# Fitting a helical minibinder to a CPL1-like domain

A lysine on one strand of the target stands out at this binding site, where several binder side chains converge on it. The target is a CPL1-like domain-containing protein from Russulales, and the binder is a 73-residue helical miniprotein.

Target sequence: MVSSQLCPATLSACPISSDAISRDVNMLITHGFECVDFRTDLESCGGCAVVDASHDCTSIDGVKSVSCVSGRCQVNACQRGFIPSADGELCLPVL

Starting binder: DDYFERLKEQFKGTEYAKMIEEQAKRYDELREELKAAAGNPAKVALIQRKMQNLERLGNKIVEDAKELGVKLN

Co-folded model of the target and the binder:
């Protein structure tokens, strides 16, 4: 697996930039990567944020406080005007 | 920088203290990663962007507290 060639056993390789979005080992080495724990990394929760921005828990619209737990964003608090979704993964506007 | 240390002092004893401390912990972890990334400009830029995003969350906590009239230190 690509991540086992670049990162310790429990970590996954994420490209630093969109130039290496493919999981090609050579592209990751050439363009840069970081090793992250998808289970707990706040900015790479459940996957690489450069691939899908929803993996960056800090980017959740309306969020005030958030954690990455078992590869899922868990919203601890939403800004005024938002409430947590039923699964606790998003902040939804209250209209 | 001392951004989150200032917030921890400002929010001490408030209902926001715990969330500030949790964000400060992640910010300190990123600061250590920043030291380890010395000599790699792309990693430095990435880590600085993550730190800026945490500062933005801290700013939202401040805005929320001001709107609710929470007494700060």
């Amino acid at each position: 697996m690509v991540s086992s060639q670049l990162c310790p056993a429990t970590l996954s390789a994420c490209p630093i930039s969109s130039d290496a979005i493919s999981r090609d080992v050579n592209m990751l080495i050439t363009h840069g990567f970081e090793c992250v724990d998808f289970r707990t990394d706040l900015e790479s929760c459940g996957g690489c944020a450069v691939v899908d921005a929803s993996h960056d828990c800090t980017s959740i619209d309306g969020v005030k406080s958030v954690s990455c737990v078992s590869g899922r964003c868990q919203v601890n608090a939403c800004q005024r005007g938002f409430i947590p979704s039923a699964d606790g993964e998003l902040c939804l506007p209250v209209l | 920088d001392d951004y989150f240390e200032r917030l921890k002092e400002q929010f001490k004893g408030t209902e926001y203290a715990k969330m500030i401390e949790e964000q400060a912990k992640r910010y300190d972890e990123l600061r250590e990663e920043l030291k380890a990334a010395a000599g790699n400009p792309a990693k430095v830029a990435l880590i600085q962007r993550k730190m800026q995003n945490l500062e933005r969350l801290g700013n939202k906590i401040v805005e929320d507290a001001k709107e609710l009239g929470v007494k700060l230190n």

All structures and effects described here come from calculation, not from experiment.

The lysine is target Lys64, initially met by binder Met19 and Gln23 from helix 2, and Ile61 and Asp64 from helix 3. Elsewhere, binder Arg26 and Lys50 pair with acidic target residues. Replacements always refer to the binder, and each variant is compared with the baseline, the best design so far.

## 1. Asn53Asp and Asp64Gly

Together, Asn53Asp and Asp64Gly are predicted to destabilize the complex severely. In helix 3, Asp64 forms a salt bridge with target Lys64 and a hydrogen bond to the backbone of target Arg80, while Asn53 only grazes target Asp56 and Thr58. The variant cannot be placed reliably. Glycine removes the bridging group and aspartate adds negative charge near an acid, so either could be responsible.

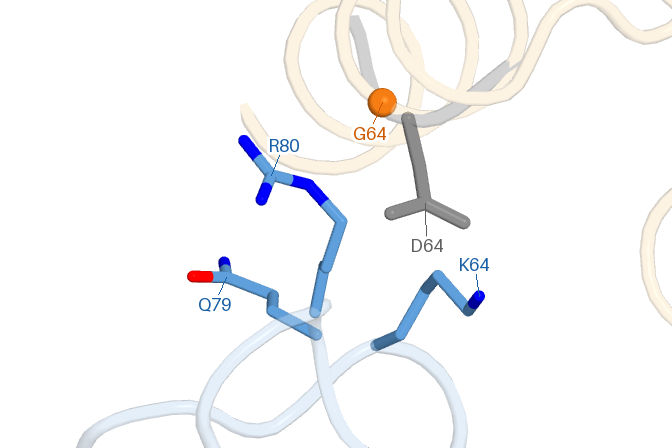
Asp64Gly overlaid on the earlier pose near target Lys64, Gln79 and Arg80, with the old side chain gray, the new one orange and target residues blue. Dashes in these pictures mark polar contacts in a single prediction; only those that persist from model to model count as bonds in the text.

## 2. Glu67Asn

Glu67Asn leaves predicted affinity essentially unchanged. The helix 3 glutamate forms a salt bridge with target Arg80, which the shorter, neutral asparagine hardly reaches. This ion pair appears dispensable, and the baseline keeps Glu67.

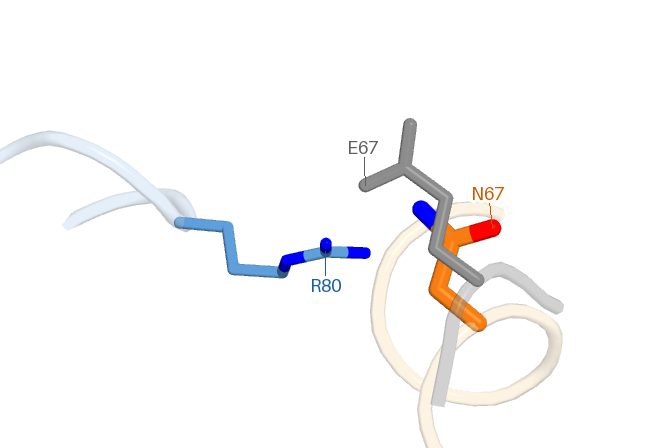
Glu67Asn beside target Arg80.

## 3. Leu57Ser

With Leu57Ser, computed binding goes down sharply. Leucine in helix 3 rests against target Thr58 and Val63, whereas the serine variant has no dependable docking geometry. A small, polar side chain probably leaves this nonpolar patch uncovered.

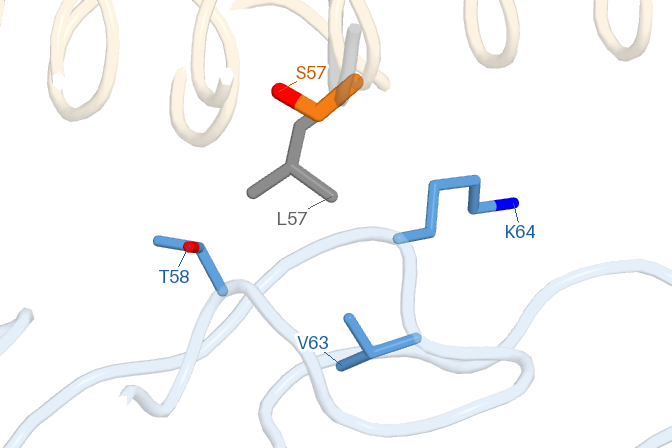
Leu57Ser overlaid on the earlier pose, with target Thr58, Val63 and Lys64.

## 4. Lys60Gly

Lys60Gly is predicted to bind worse. Lysine lies against target Gln79, a contact that nearly vanishes with glycine. The lost packing is a plausible cause, and glycine may also loosen helix 3.

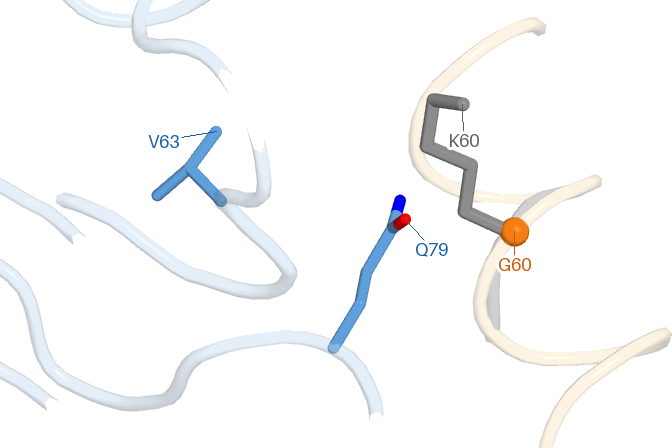
Lys60Gly near target Val63 and Gln79.

## 5. Arg56Leu

Computed binding holds steady with Arg56Leu. The helix 3 arginine only brushes target Thr58, and leucine makes no lasting contact, so there seems little to lose here. Arg56 stays.

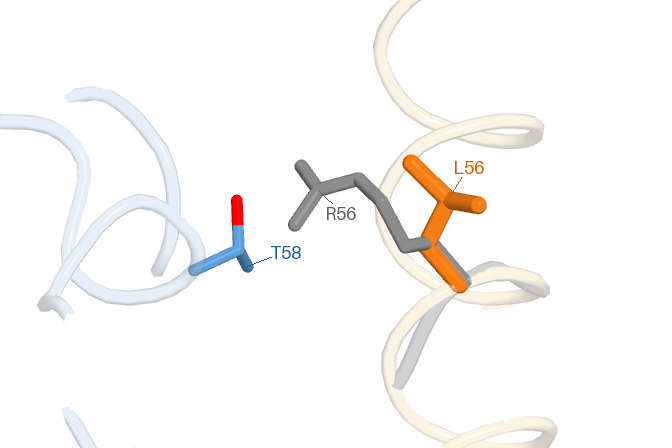
Arg56Leu beside target Thr58.

## 6. Asp64Glu

Predicted affinity increases with Asp64Glu. Glutamate retains the salt bridge and packing with target Lys64, and trades the hydrogen bond to the backbone of target Arg80 for packing against that residue. Its extra methylene probably lets it fit better between the two basic residues. This variant becomes the baseline.

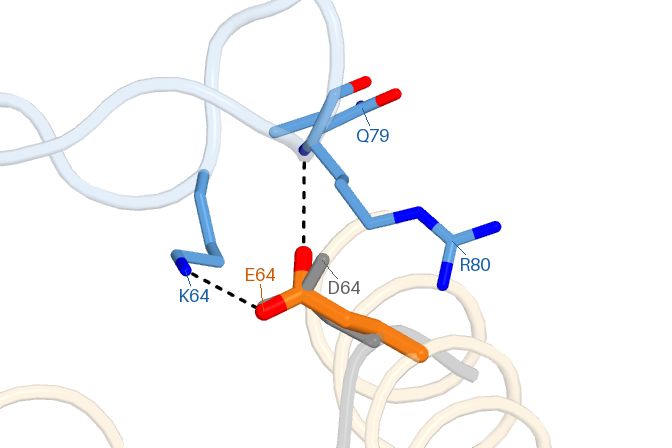
Asp64Glu among target Lys64, Gln79 and Arg80.

## 7. Lys50Arg and Leu54Arg

Combining Lys50Arg with Leu54Arg gives a much poorer predicted binder. Arg50, like the lysine, bridges to target Glu34 and rests against target Glu43. Leu54, also in helix 3, lightly touches target Leu42, Glu43 and Thr58, while Arg54 forms a salt bridge with that Glu43.

Elsewhere, binder Gln23 loses its hydrogen bond to the backbone of target Lys64, binder Arg26 its bridge to target Asp41, and binder Leu46 its contact with target Glu34. These losses may outweigh the new ion pair, though neither replacement can be singled out here.

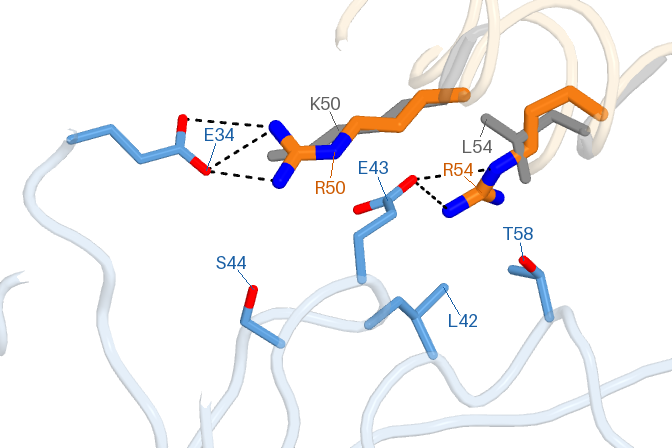
Lys50Arg and Leu54Arg with target Glu34, Leu42, Glu43, Ser44 and Thr58.

## 8. Lys43Arg

Lys43Arg makes no appreciable difference to predicted affinity. Both side chains reach from helix 3 to skim target Ile16 and Phe33, and arginine adds only a faint contact with target Glu34. The baseline retains lysine.

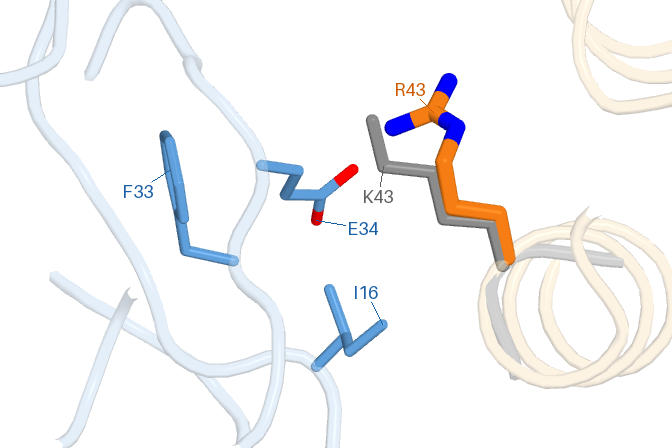
Lys43Arg near target Ile16, Phe33 and Glu34.

## 9. Leu54Phe

Leu54Phe is predicted to bind far worse. The ring presses against target Leu42, Glu43 and Thr58, which leucine merely skirts, and binder Asn53 gains a hydrogen bond to target Asp56. However, binder Arg26 again loses its bridge to target Asp41. Extra bulk here may disturb the neighboring fit.

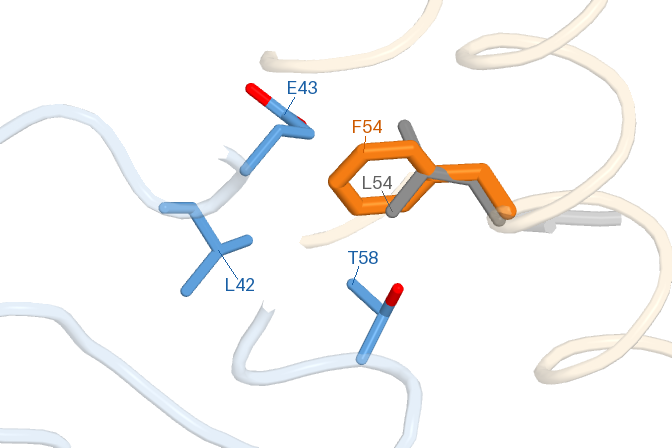
Leu54Phe against target Leu42, Glu43 and Thr58.

## 10. Leu54Val

Predicted affinity decreases steeply with Leu54Val. No trustworthy arrangement of the complex emerges, and leucine's light contacts do not explain so large an effect. Since smaller and larger side chains both fare badly, leucine's particular shape may matter, perhaps for the binder's own fold.

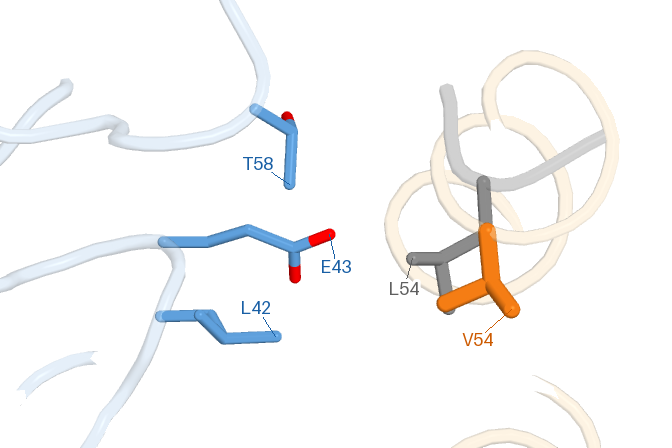
Leu54Val near target Leu42, Glu43 and Thr58.

## 11. Arg26Leu and Lys43Phe

Arg26Leu with Lys43Phe is predicted to destabilize the complex. Arg26 bridges from helix 2 to target Asp41 and Glu43, but leucine only grazes target Leu42. Phe43 sits more firmly against target Ile16 and Phe33 than lysine does, and binder Asn53 gains contacts with target Glu43 and Thr58. The missing salt bridges are a likely cause, although the two replacements are not separated.

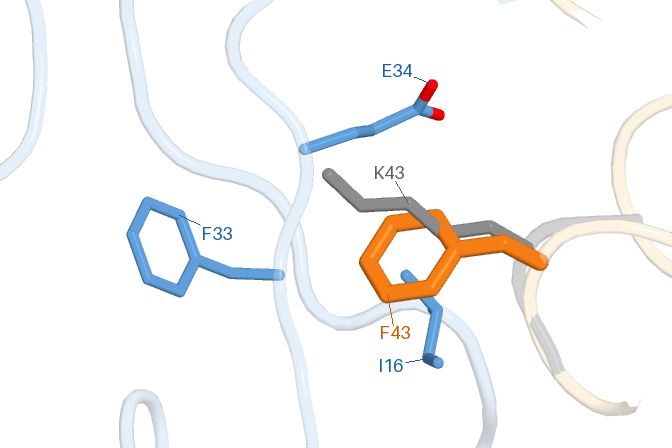
Lys43Phe with target Ile16, Phe33 and Glu34.

## 12. Glu21Gln and Lys50Arg

Computed binding goes up with Glu21Gln and Lys50Arg together, and both enter the baseline. Position 21, in helix 2, has no persistent target contact before or after. Arg50 preserves lysine's interactions with target Glu34 and Glu43, while binder Leu46 loses contact with Glu34.

The contacts do not explain the gain, though a less negative binder might suit this acidic patch. Arginine's acceptance at position 50 also suggests that Leu54Arg is the harmful replacement in variant 7.

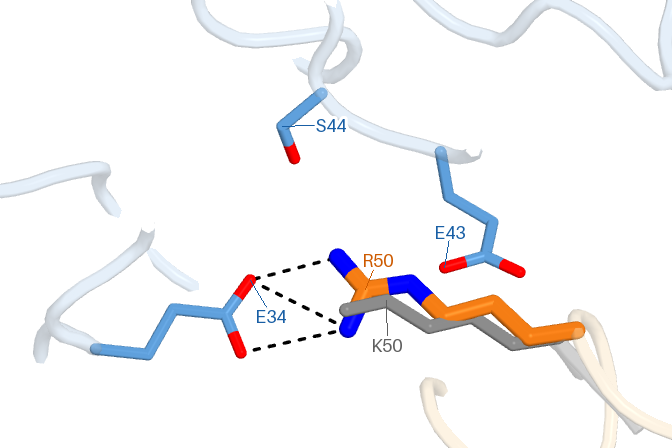
Lys50Arg near target Glu34, Glu43 and Ser44.

## 13. Asn53Glu and Glu64Asn

The variant carrying Asn53Glu and Glu64Asn is a far poorer predicted binder. It docks differently: position 53 leaves target Asp56 and Thr58 for Leu11 and Cys35, and position 64 leaves target Lys64 and Arg80 for Met1 and Leu6. As in variant 1, position 53 gains a negative charge while position 64 loses one, so their effects remain entangled.

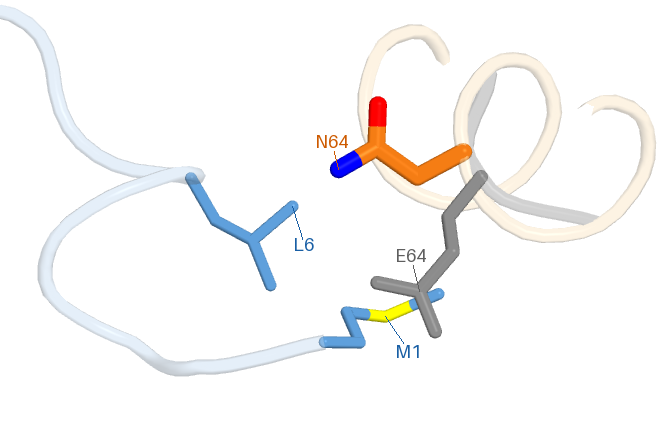
Glu64Asn near target Met1 and Leu6, with the old binder overlaid on the new pose.

## 14. Arg26Tyr

Arg26Tyr lowers predicted affinity. Tyrosine lies against target Leu42 and Glu43 but cannot reproduce the salt bridges to Asp41 and Glu43. New hydrogen bonds from binder Asn53 to target Glu43 and Asp56 apparently do not compensate. Together with variant 11, this points to a preference for positive charge at position 26.

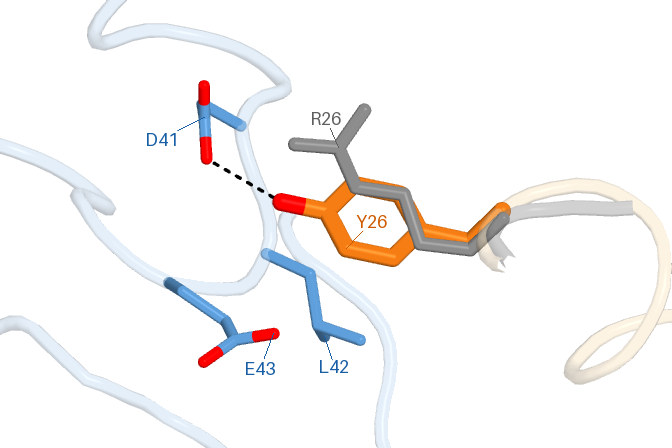
Arg26Tyr with target Asp41, Leu42 and Glu43.

## 15. Glu64Arg

Glu64Arg is predicted to destabilize the complex greatly. The binder's placement becomes uncertain once the glutamate paired with target Lys64 is gone. Repulsion between the new arginine and target Lys64 and Arg80 is a reasonable explanation, consistent with the poor showing of every variant lacking an acid here.

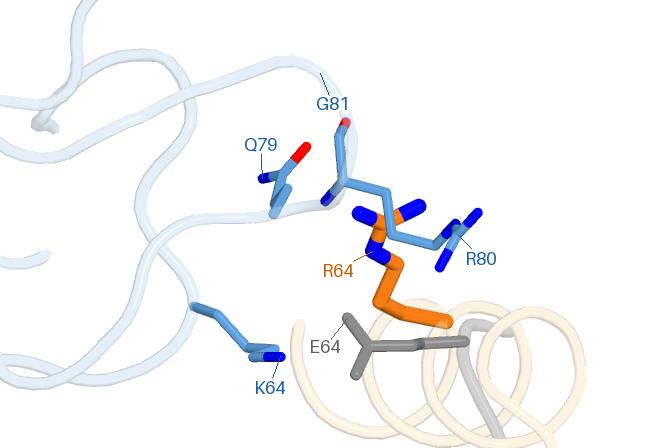
Glu64Arg overlaid on the earlier pose, with target Lys64, Gln79, Arg80 and Gly81.

## 16. Lys60Tyr

Lys60Tyr is predicted to bind better. Tyrosine keeps the contact with target Gln79, adds packing against target Lys64, and hydrogen-bonds to the backbone of target Arg80. A broad ring with a polar tip seems well matched to this spot, and removing a positive charge near two basic residues may help. Tyr60 joins the baseline.

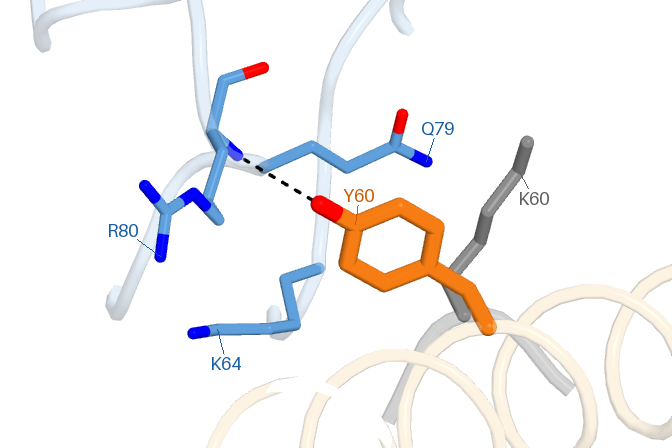
Lys60Tyr among target Lys64, Gln79 and Arg80.

## 17. Tyr60His and Leu68Glu

With Tyr60His and Leu68Glu, computed binding goes down a long way. Histidine contacts and hydrogen-bonds to target Gln79 but lacks tyrosine's interactions with target Lys64 and Arg80. Position 68, further along helix 3, only brushes that arginine with either side chain. Histidine's shorter reach may be responsible, but glutamate could also unsettle the binder itself.

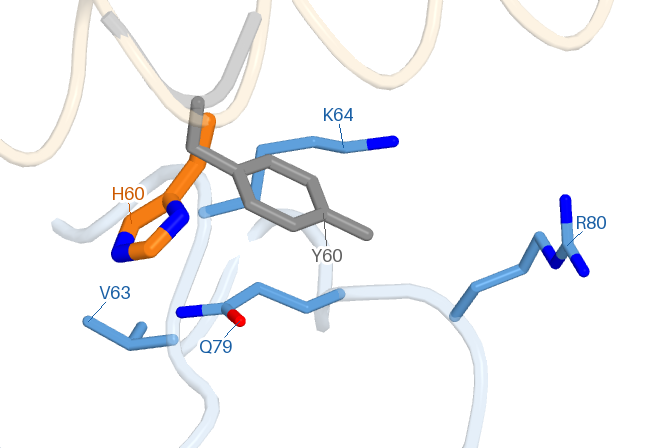
Tyr60His with target Val63, Lys64, Gln79 and Arg80.

## 18. Gln23Val and Lys43Ala

The pair Gln23Val and Lys43Ala is predicted to bind much worse. Valine cannot supply glutamine's hydrogen bond to the backbone of target Lys64 and makes no stable contact. Lys43, which in this baseline bridges to target Glu34, gives way to an alanine that scarcely reaches target Ile16. The binder shifts, and its Arg56 loses a hydrogen bond, present in this baseline, to the backbone of target Thr58. Either replacement could contribute.

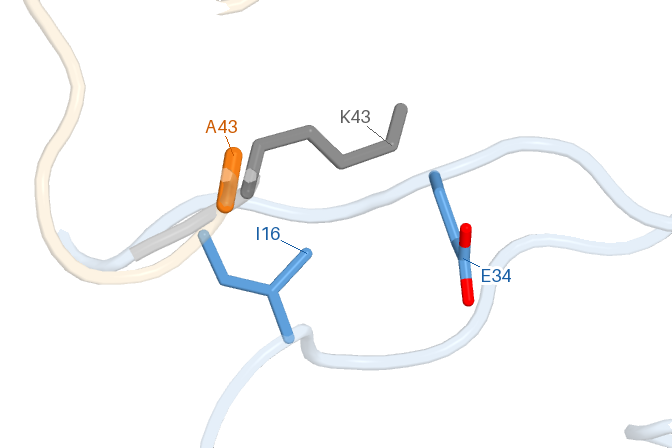
Lys43Ala near target Ile16 and Glu34.

## 19. Glu22Arg

Predicted affinity decreases drastically with Glu22Arg. The helix 2 glutamate has only slight contact with target Ser65, Ser67 and Asn76, yet the arginine variant has no reliable docking position. These contacts offer little explanation, although a bulkier side chain of opposite charge might disturb the interface or the binder's own helices.

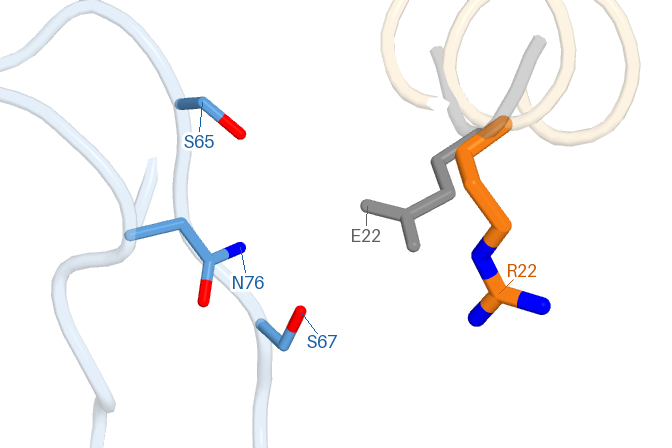
Glu22Arg overlaid on the earlier pose, with target Ser65, Ser67 and Asn76.

## What the target favors

The best design is variant 16, which carries Glu21Gln, Lys50Arg, Lys60Tyr and Asp64Glu. It is a far better predicted binder than the starting design, and its interface is modelled with confidence.

Final binder: DDYFERLKEQFKGTEYAKMIQEQAKRYDELREELKAAAGNPAKVALIQRRMQNLERLGNYIVEEAKELGVKLN

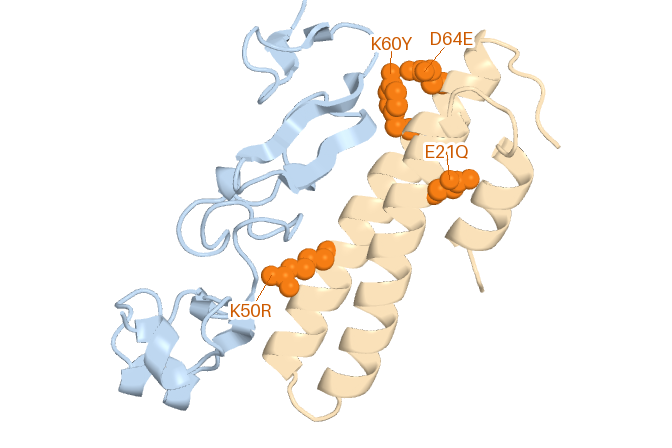
The final complex, with the target pale blue, the binder pale orange and side chains that differ from the start shown as orange spheres.

Around target Lys64 and Arg80, the predictions favor an acid at binder position 64, preferably glutamate, and tyrosine at 60. Binder Met19, Gln23 and Ile61 complete this cluster, though none is tested alone. Nearby, binder Leu57 provides nonpolar cover for target Thr58 and Val63.

Opposite target Glu34, Asp41 and Glu43, the predictions favor positive charge: arginine at binder position 26, and basic side chains at 43 and 50. Binder Ala42 and Leu46 cover target Ile16, while positions 56 and 67 tolerate the replacements tried.

The calculations argue against losing the acid at binder position 64, shrinking 57 or 60, or neutralizing 26. They also favor keeping binder Leu54 and Glu22, whose slight contacts understate the predicted cost of replacing them.